Designing a minibinder against a PqqD family protein

The target is a PqqD family protein from Methylomarinovum: MNRQQRYHIPDYVLFQQLENETVLLNLEDGYYYGLDDLGTRIWQMLKQGDSLGECLEWILENYEVSPEQAEKDLEALIRHMTEKGLIEPAGS

The starting minibinder has 66 residues: QSEEEKIEKRWELLAKIIKKHLIKKEKLSEEQANKVLEEIKKAFYESKGKRFKFDLKKMVEEVRKQ

Predicted starting complex, target first:
């Protein structure tokens, strides 16, 4: 995992908090995704320019998980968001 | 409480954010935005609020011609 990697949110991705969930809507393909509390927080951190390392530190400070499990979960979340066009790697 | 009520609430909130986008970024009139929303609404309810597919740029182009 590249802990220095940052991401940006494409213009066509909308974010809205619905009652008990947060939703990302990709306006280009019409797909939307619900995020739980963790996913919402990570997405907000990425949107404001935080690196993967900063996201990992926040998870470890706020959840009772091993560092190995936290890294696996974060990597899976980032991979899924990237594959769905919800985030893009920031340039070097 | 029911699945149908949850789907309606999701549509109401999604429609708000989509309508704001259409008016502010695509520069549509409210009437034009409502026409685009009707098309997206059909796709949303056909998918029961899950993943659905639409071509926003094409829809916007069509209402601009009218």
């Amino acid at each position: 995992m590249n802990r220095q990697q940052r991401y940006h949110i494409p213009d066509y991705v909308l974010f809205q908090q619905l009652e008990n969930e947060t939703v990302l809507l990709n306006l280009e393909d019409g797909y939307y995704y619900g995020l739980d509390d963790l996913g919402t927080r990570i997405w907000q951190m990425l949107k404001q320019g935080d690196s993967l390392g900063e996201c990992l530190e926040w998870i470890l400070e706020n959840y009772e998980v091993s560092p190995e499990q936290a890294e696996k979960d974060l990597e899976a979340l980032i991979r899924h968001m990237t594959e769905k066009g919800l985030i893009e790697p920031a340039g070097s | 409480q029911s699945e149908e009520e949850k789907i309606e609430k999701r549509w109401e909130l999604l429609a708000k954010i989509i309508k704001k986008h259409l008016i502010k970024k695509e520069k549509l009139s409210e009437e034009q935005a409502n026409k685009v929303l009707e098309e997206i609404k059909k796709a949303f309810y056909e998918s029961k609020g899950k993943r659905f597919k639409f071509d926003l740029k094409k829809m916007v182009e069509e209402v601009r011609k009218q």

The site lies mostly on the target's strands, between L14 and D36. The binder meets it with its first helix and with a loop and short strand spanning residues 49 to 54. No affinity experiment backs what follows: structures and outcomes alike are computed predictions.

Each trial edits the parent sequence, meaning the best design so far, and is compared with it. Residues belong to the binder unless marked as the target's.

Q: Would the binder bind better or worse after I17Y/K50L/K53Y?

A: Worse, by prediction. I17, in the first helix, rests against target L14 and Q16, while loop residue K50 and strand residue K53 only graze the target. Tyrosine may be too bulky at 17, but the variant has no reliable pose, and no single edit can be blamed.

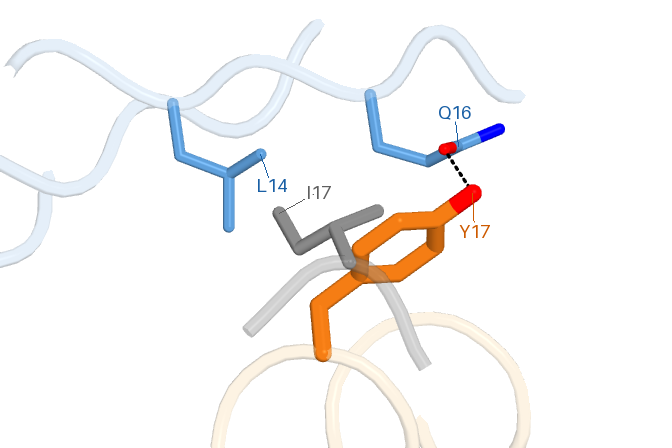
I17Y beside target L14 and Q16, with the old side chain gray, the new one orange and target residues blue. Each close-up shows one of several predicted models, with close polar atoms joined by dashes; the discussion ignores those that don't recur across predictions.

Q: Weaker or stronger: the binder with G49A?

A: Predicted weaker. G49 makes a backbone hydrogen bond to target Y32, and with alanine the binder cannot be placed confidently. Glycine allows backbone angles that strain other residues, and this loop may need them.

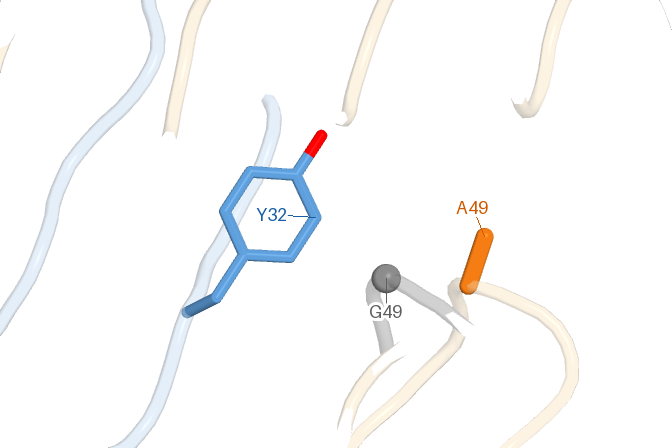
G49A beside target Y32.

Q: Would the R51V variant bind more weakly than the parent sequence, or more strongly?

A: More strongly, we expect. R51, on the strand, holds a positive charge near target K84. Valine removes that likely repulsion and sits against target Y33. Elsewhere, K6 gains contact with target E21, and R10 with target V23 and G34, although L56 leaves target L27. R51V is carried forward.

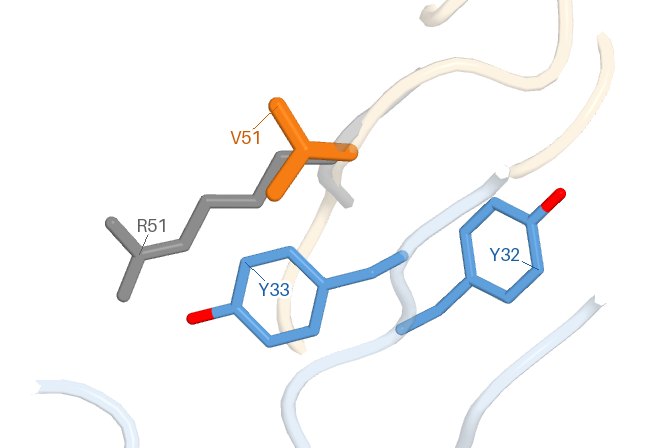
R51V near target Y32 and Y33, with the old binder laid onto the new pose.

Q: What does K50E do to complex formation?

A: It is predicted to leave it about unchanged. In the new parent sequence, the backbone of residue 50 hydrogen bonds to that of target G34. Glutamate keeps this bond, which may explain why reversing the charge matters so little. The edit is not kept.

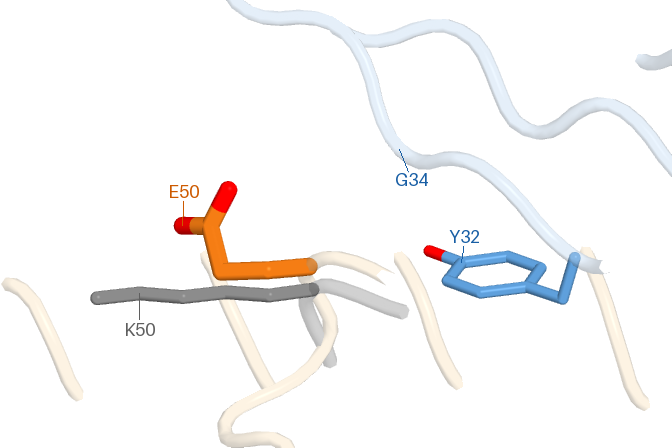
K50E near target Y32 and G34.

Q: Which direction does binding move with R10N?

A: Sharply downward, in the prediction. From the first helix, R10 forms a salt bridge with target E21, lies against target V23 and G34, and hydrogen bonds to the backbone of target L35. The variant has no dependable pose, plausibly because asparagine lacks both the charge and the reach.

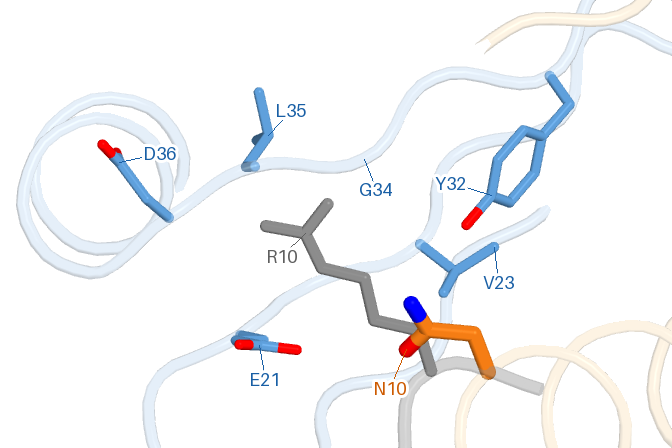
R10N among target E21, V23, G34 and L35.

Q: Does S2T/K50G/K53N improve binding?

A: No, predicted binding worsens. S2 has no lasting target contact, K50 bonds through its backbone to target G34, and K53 now leans on target Y31. Glycine might loosen the loop and asparagine might cover the ring less well, but the new pose is too uncertain to tell.

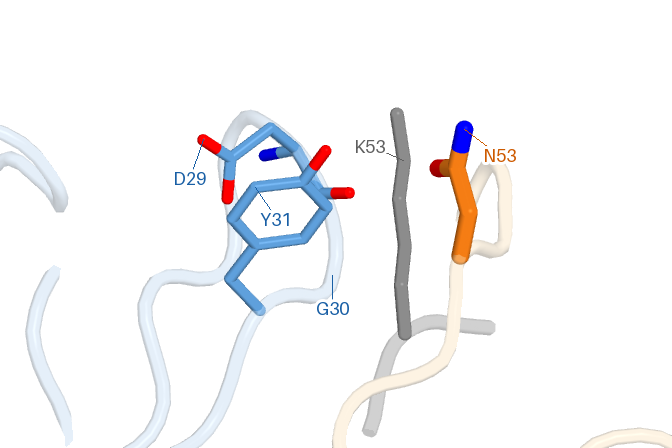
K53N near target D29, G30 and Y31.

Q: Would the binder bind better or worse after K53F?

A: Much worse, as modelled. The long, flexible lysine lies against target Y31, whereas phenylalanine leaves no convincing pose. A rigid ring may fit poorly here, even with an aromatic neighbour on offer.

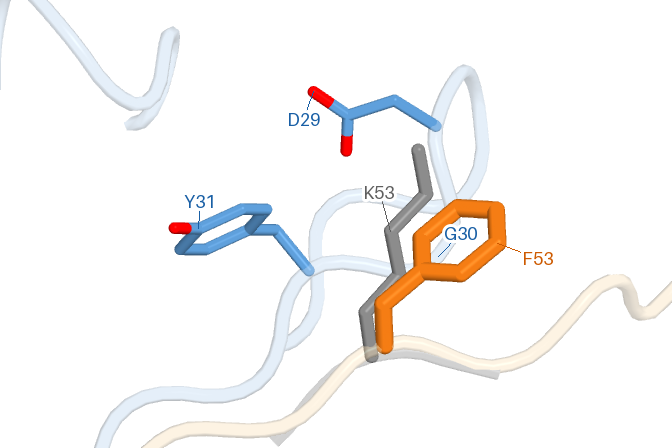
K53F near target D29, G30 and Y31.

Q: Weaker or stronger: the binder with K9L/K50E/V51E?

A: Predicted much stronger. Residue 9 trades a salt bridge with target E19 for packing against target L18 and E21. E50 keeps the backbone bond to target G34. E51 retains valine's contact with target Y33, adds packing against target Y31, and hydrogen bonds to target Y31 and H80. F54 also reaches target Y31.

Glutamate seems to suit position 51 because its carbon chain can lie along rings while its tip accepts hydrogen bonds. K50E alone is neutral, which points toward the other edits without separating them. All three are carried forward.

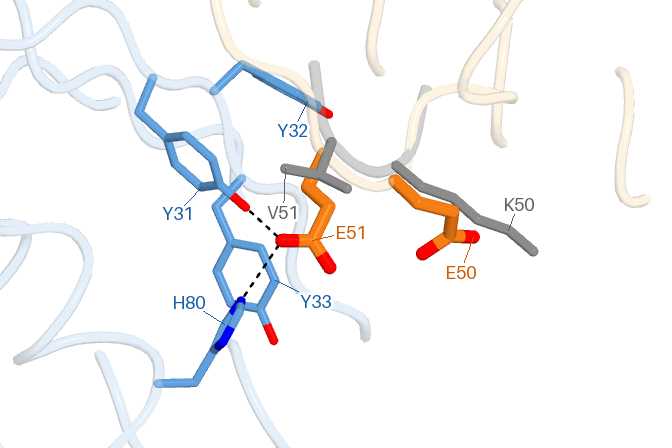
V51E and K50E with target Y31, Y32, Y33 and H80.

Q: Would the E38A variant bind more weakly than the parent sequence, or more strongly?

A: Probably neither; the predictions are roughly equal. Position 38, in the second helix, makes no steady contact with the target as either residue. The parent sequence stays.

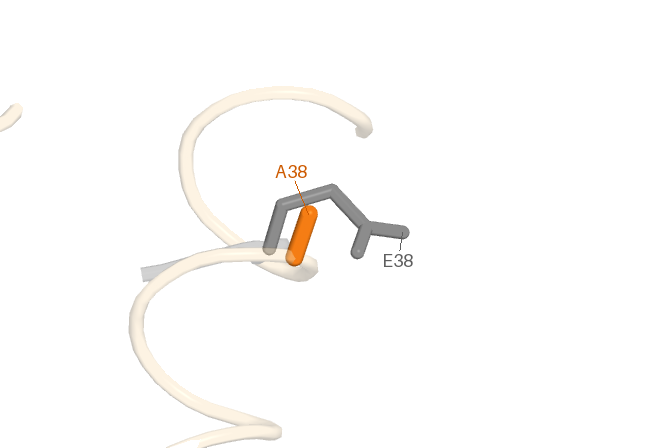
E38A, with no target residue close enough to draw.

Q: How does R10K/L14I/F44L affect complex formation?

A: It is predicted to be strongly disfavoured. Lysine keeps the salt bridge to target E21 and contact with target V23, but loses target G34 and L35. I14 still touches target V23, L25 and Y32, and L44, in the second helix, still touches target Y32. Meanwhile K6 and L9 lose target E21, and I17 loses target F15. Arginine's broad, hydrogen bonding head may matter beyond its charge, though the other edits could contribute.

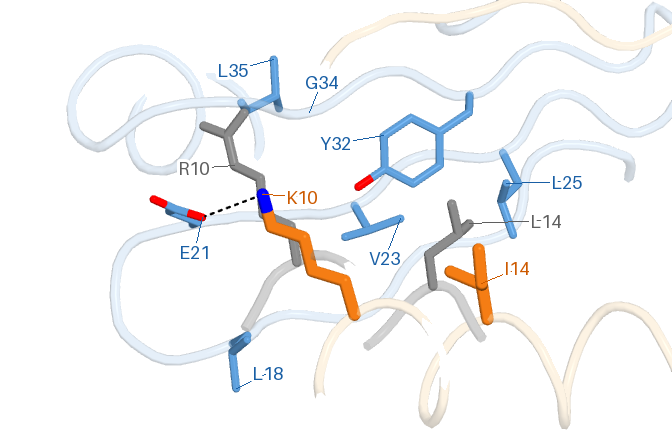
R10K and L14I with target E21, V23, L25, Y32, G34 and L35.

Q: Which direction does binding move with L9F/E50Q/L56F?

A: Downward, by computation. F9 keeps leucine's contacts with target L18 and E21, and Q50 keeps the backbone bond to target G34. In the third helix, F56 settles against target L27, which leucine only brushes. These contacts do not explain the decline.

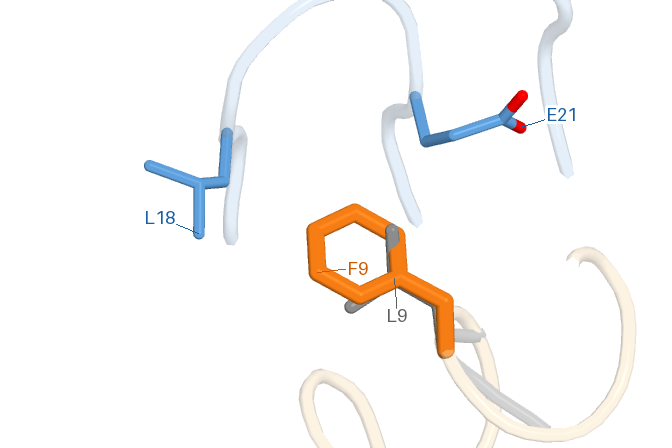
L9F beside target L18 and E21.

Q: Does I18G/H21L/K53Y improve binding?

A: No, it is expected to make binding far worse. In the parent sequence, I18 covers target L25, H21 meets target L27 and K53 meets target Y31; the variant has no trustworthy pose. Glycine removes a hydrophobic side chain and tends to destabilize helices, and K53Y resembles the unfavourable K53F, so several causes are plausible.

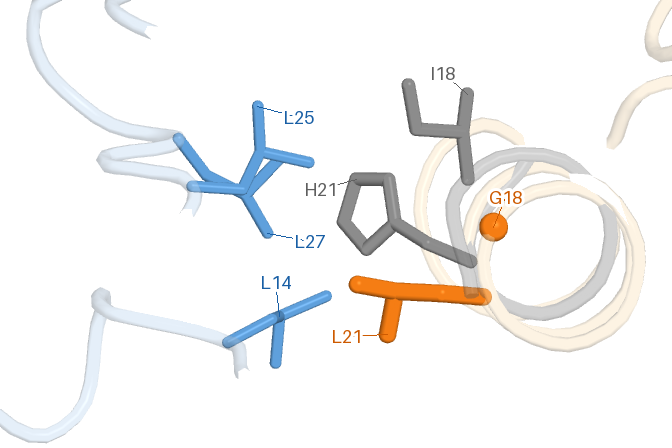
H21L and I18G near target L14, L25 and L27, with the variant laid onto the earlier design's pose.

Q: Would the binder bind better or worse after K6Q/E50Q/F54A?

A: Far worse, the prediction says. Q6 retains little of lysine's contact with target E21. Q50 loses the backbone bond to target G34 and only skims target Y32. A54 keeps its backbone bond to target G30 but gives up packing on target L25, G30 and Y31, and binder L14 also loses target L25. Stripping that hydrophobic cover is a likely cost, though it is not tested alone.

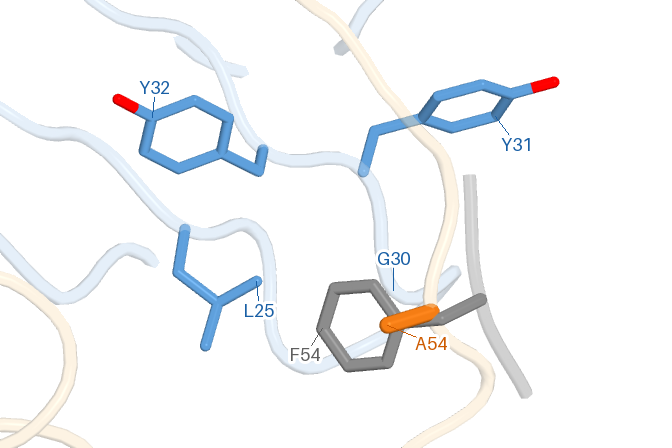
F54A with target L25, G30, Y31 and Y32.

Q: Weaker or stronger: the binder with I18L/K53Q/V63A?

A: Stronger, as computed. Binder L18 covers target L25 just as isoleucine does, and position 63 stays out of the interface. Q53 preserves the contact with target Y31 and adds a hydrogen bond to the backbone of target D29. That bond, a natural role for an amide, is the most visible explanation, although no edit is isolated. All three are carried forward.

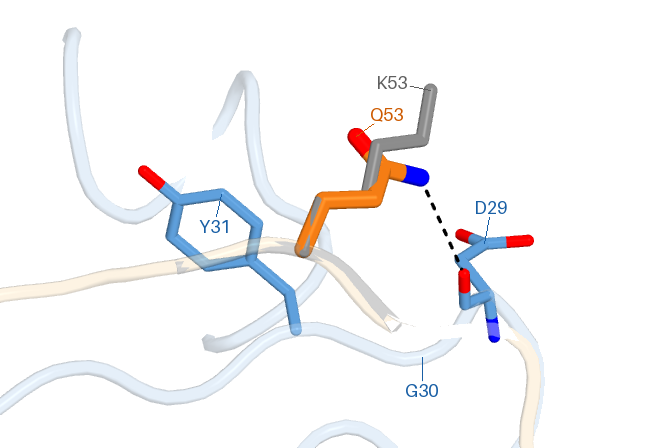
K53Q with target D29, G30 and Y31.

Q: Would the F52L/F54Y/L56V variant bind more weakly than the parent sequence, or more strongly?

A: Much more weakly, we expect. The strand keeps its backbone bonds to target Y32 and G30, but side chain packing thins. Residue 52 no longer packs against target Y32; residue 54 keeps that ring but loses its packing with target L25, G30 and Y31; and V56 falls short of target L27. Elsewhere, L13 gains target E21 and I17 loses target F15. Backbone pairing alone appears insufficient.

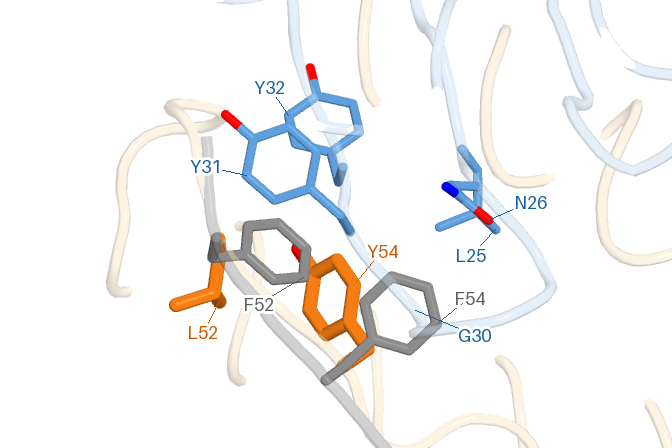
F54Y and F52L with target L25, G30, Y31 and Y32.

Q: What does F54I do to complex formation?

A: It is predicted to make little difference. Isoleucine keeps both the backbone bond and the packing with target G30, but loses target L25, Y31 and Y32. Binder L14 gains target V23, while I17 loses target F15. A sizeable aliphatic side chain apparently serves here, so lost contacts need not mean a poorer design. The parent sequence keeps F54.

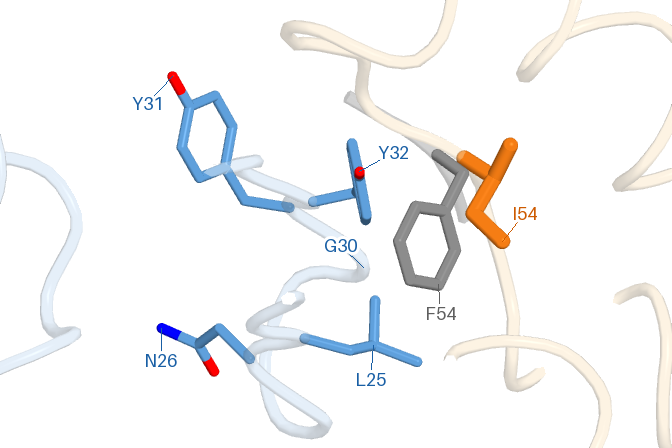
F54I with target L25, G30, Y31 and Y32.

Q: Which direction does binding move with R10E/F54M/L56Y?

A: Steeply downward, by prediction. E10 replaces arginine's contacts with a negative charge beside target E21. K6 and L9 lose that residue too, and E50 loses its bond to target G34. M54 keeps target L25 and G30 but not the tyrosines, and Y56 still meets target L27. A new hydrogen bond from Q53 to target Y31 and a salt bridge from K57 to target E28 do not compensate. Charge reversal at 10 is the likeliest cause.

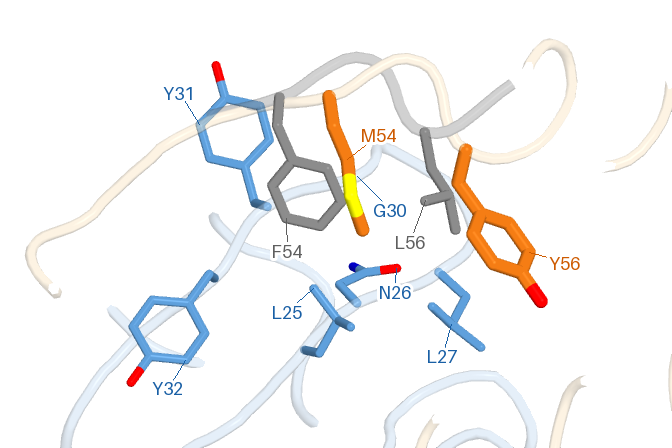
F54M and L56Y with target L25, L27, G30, Y31 and Y32.

Q: Does H21M/E51W/Q53F improve binding?

A: No, modelled binding is far worse. The edits replace H21, which touches target L14 and L27, along with the side chains that hydrogen bond to target Y31, H80 and D29. No reliable pose emerges. Large rings probably cannot stand in for those polar groups, consistent with the result for K53F.

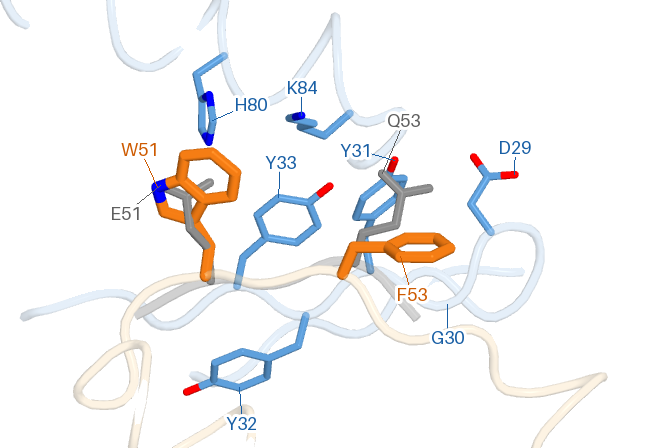
E51W and Q53F with target D29, Y31, Y33, H80 and K84.

The best design overall comes from the I18L/K53Q/V63A trial. It differs from the start by K9L/I18L/K50E/R51E/K53Q/V63A, has a confidently modelled interface, and is predicted to bind far better.

Its sequence is: QSEEEKIELRWELLAKILKKHLIKKEKLSEEQANKVLEEIKKAFYESKGEEFQFDLKKMVEEARKQ

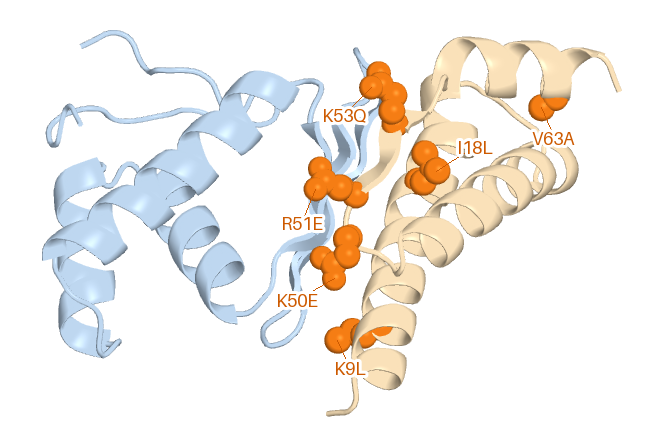
The final complex, with the target pale blue, the binder pale orange and side chains that differ from the start as orange spheres.

So what does this target want from a binder? On the first helix, the predictions favour arginine at 10, reaching both target E21 and the backbone of target L35. Around it, hydrophobic side chains at 9, 13, 14, 17 and 18 cover target L14, L18, V23 and L25, while H21 joins L56 against target L27.

On the loop and strand, they favour glycine at 49 and backbone bonds from 50, 52 and 54 to target G34, Y32 and G30. Position 50 tolerates either charge. The best design has glutamate at 51 and glutamine at 53, flexible polar side chains that lie against target Y31 while making hydrogen bonds. Phenylalanine at 52 covers target Y32, and either phenylalanine or isoleucine suits 54.

The predictions argue against replacing R10 or G49, putting a positive charge at 51 near target K84, or placing an aromatic ring at 53. They also discourage trimming the hydrophobic side chains at 18, 52 and 56 or cutting 54 down to alanine, though that evidence comes only from combined edits.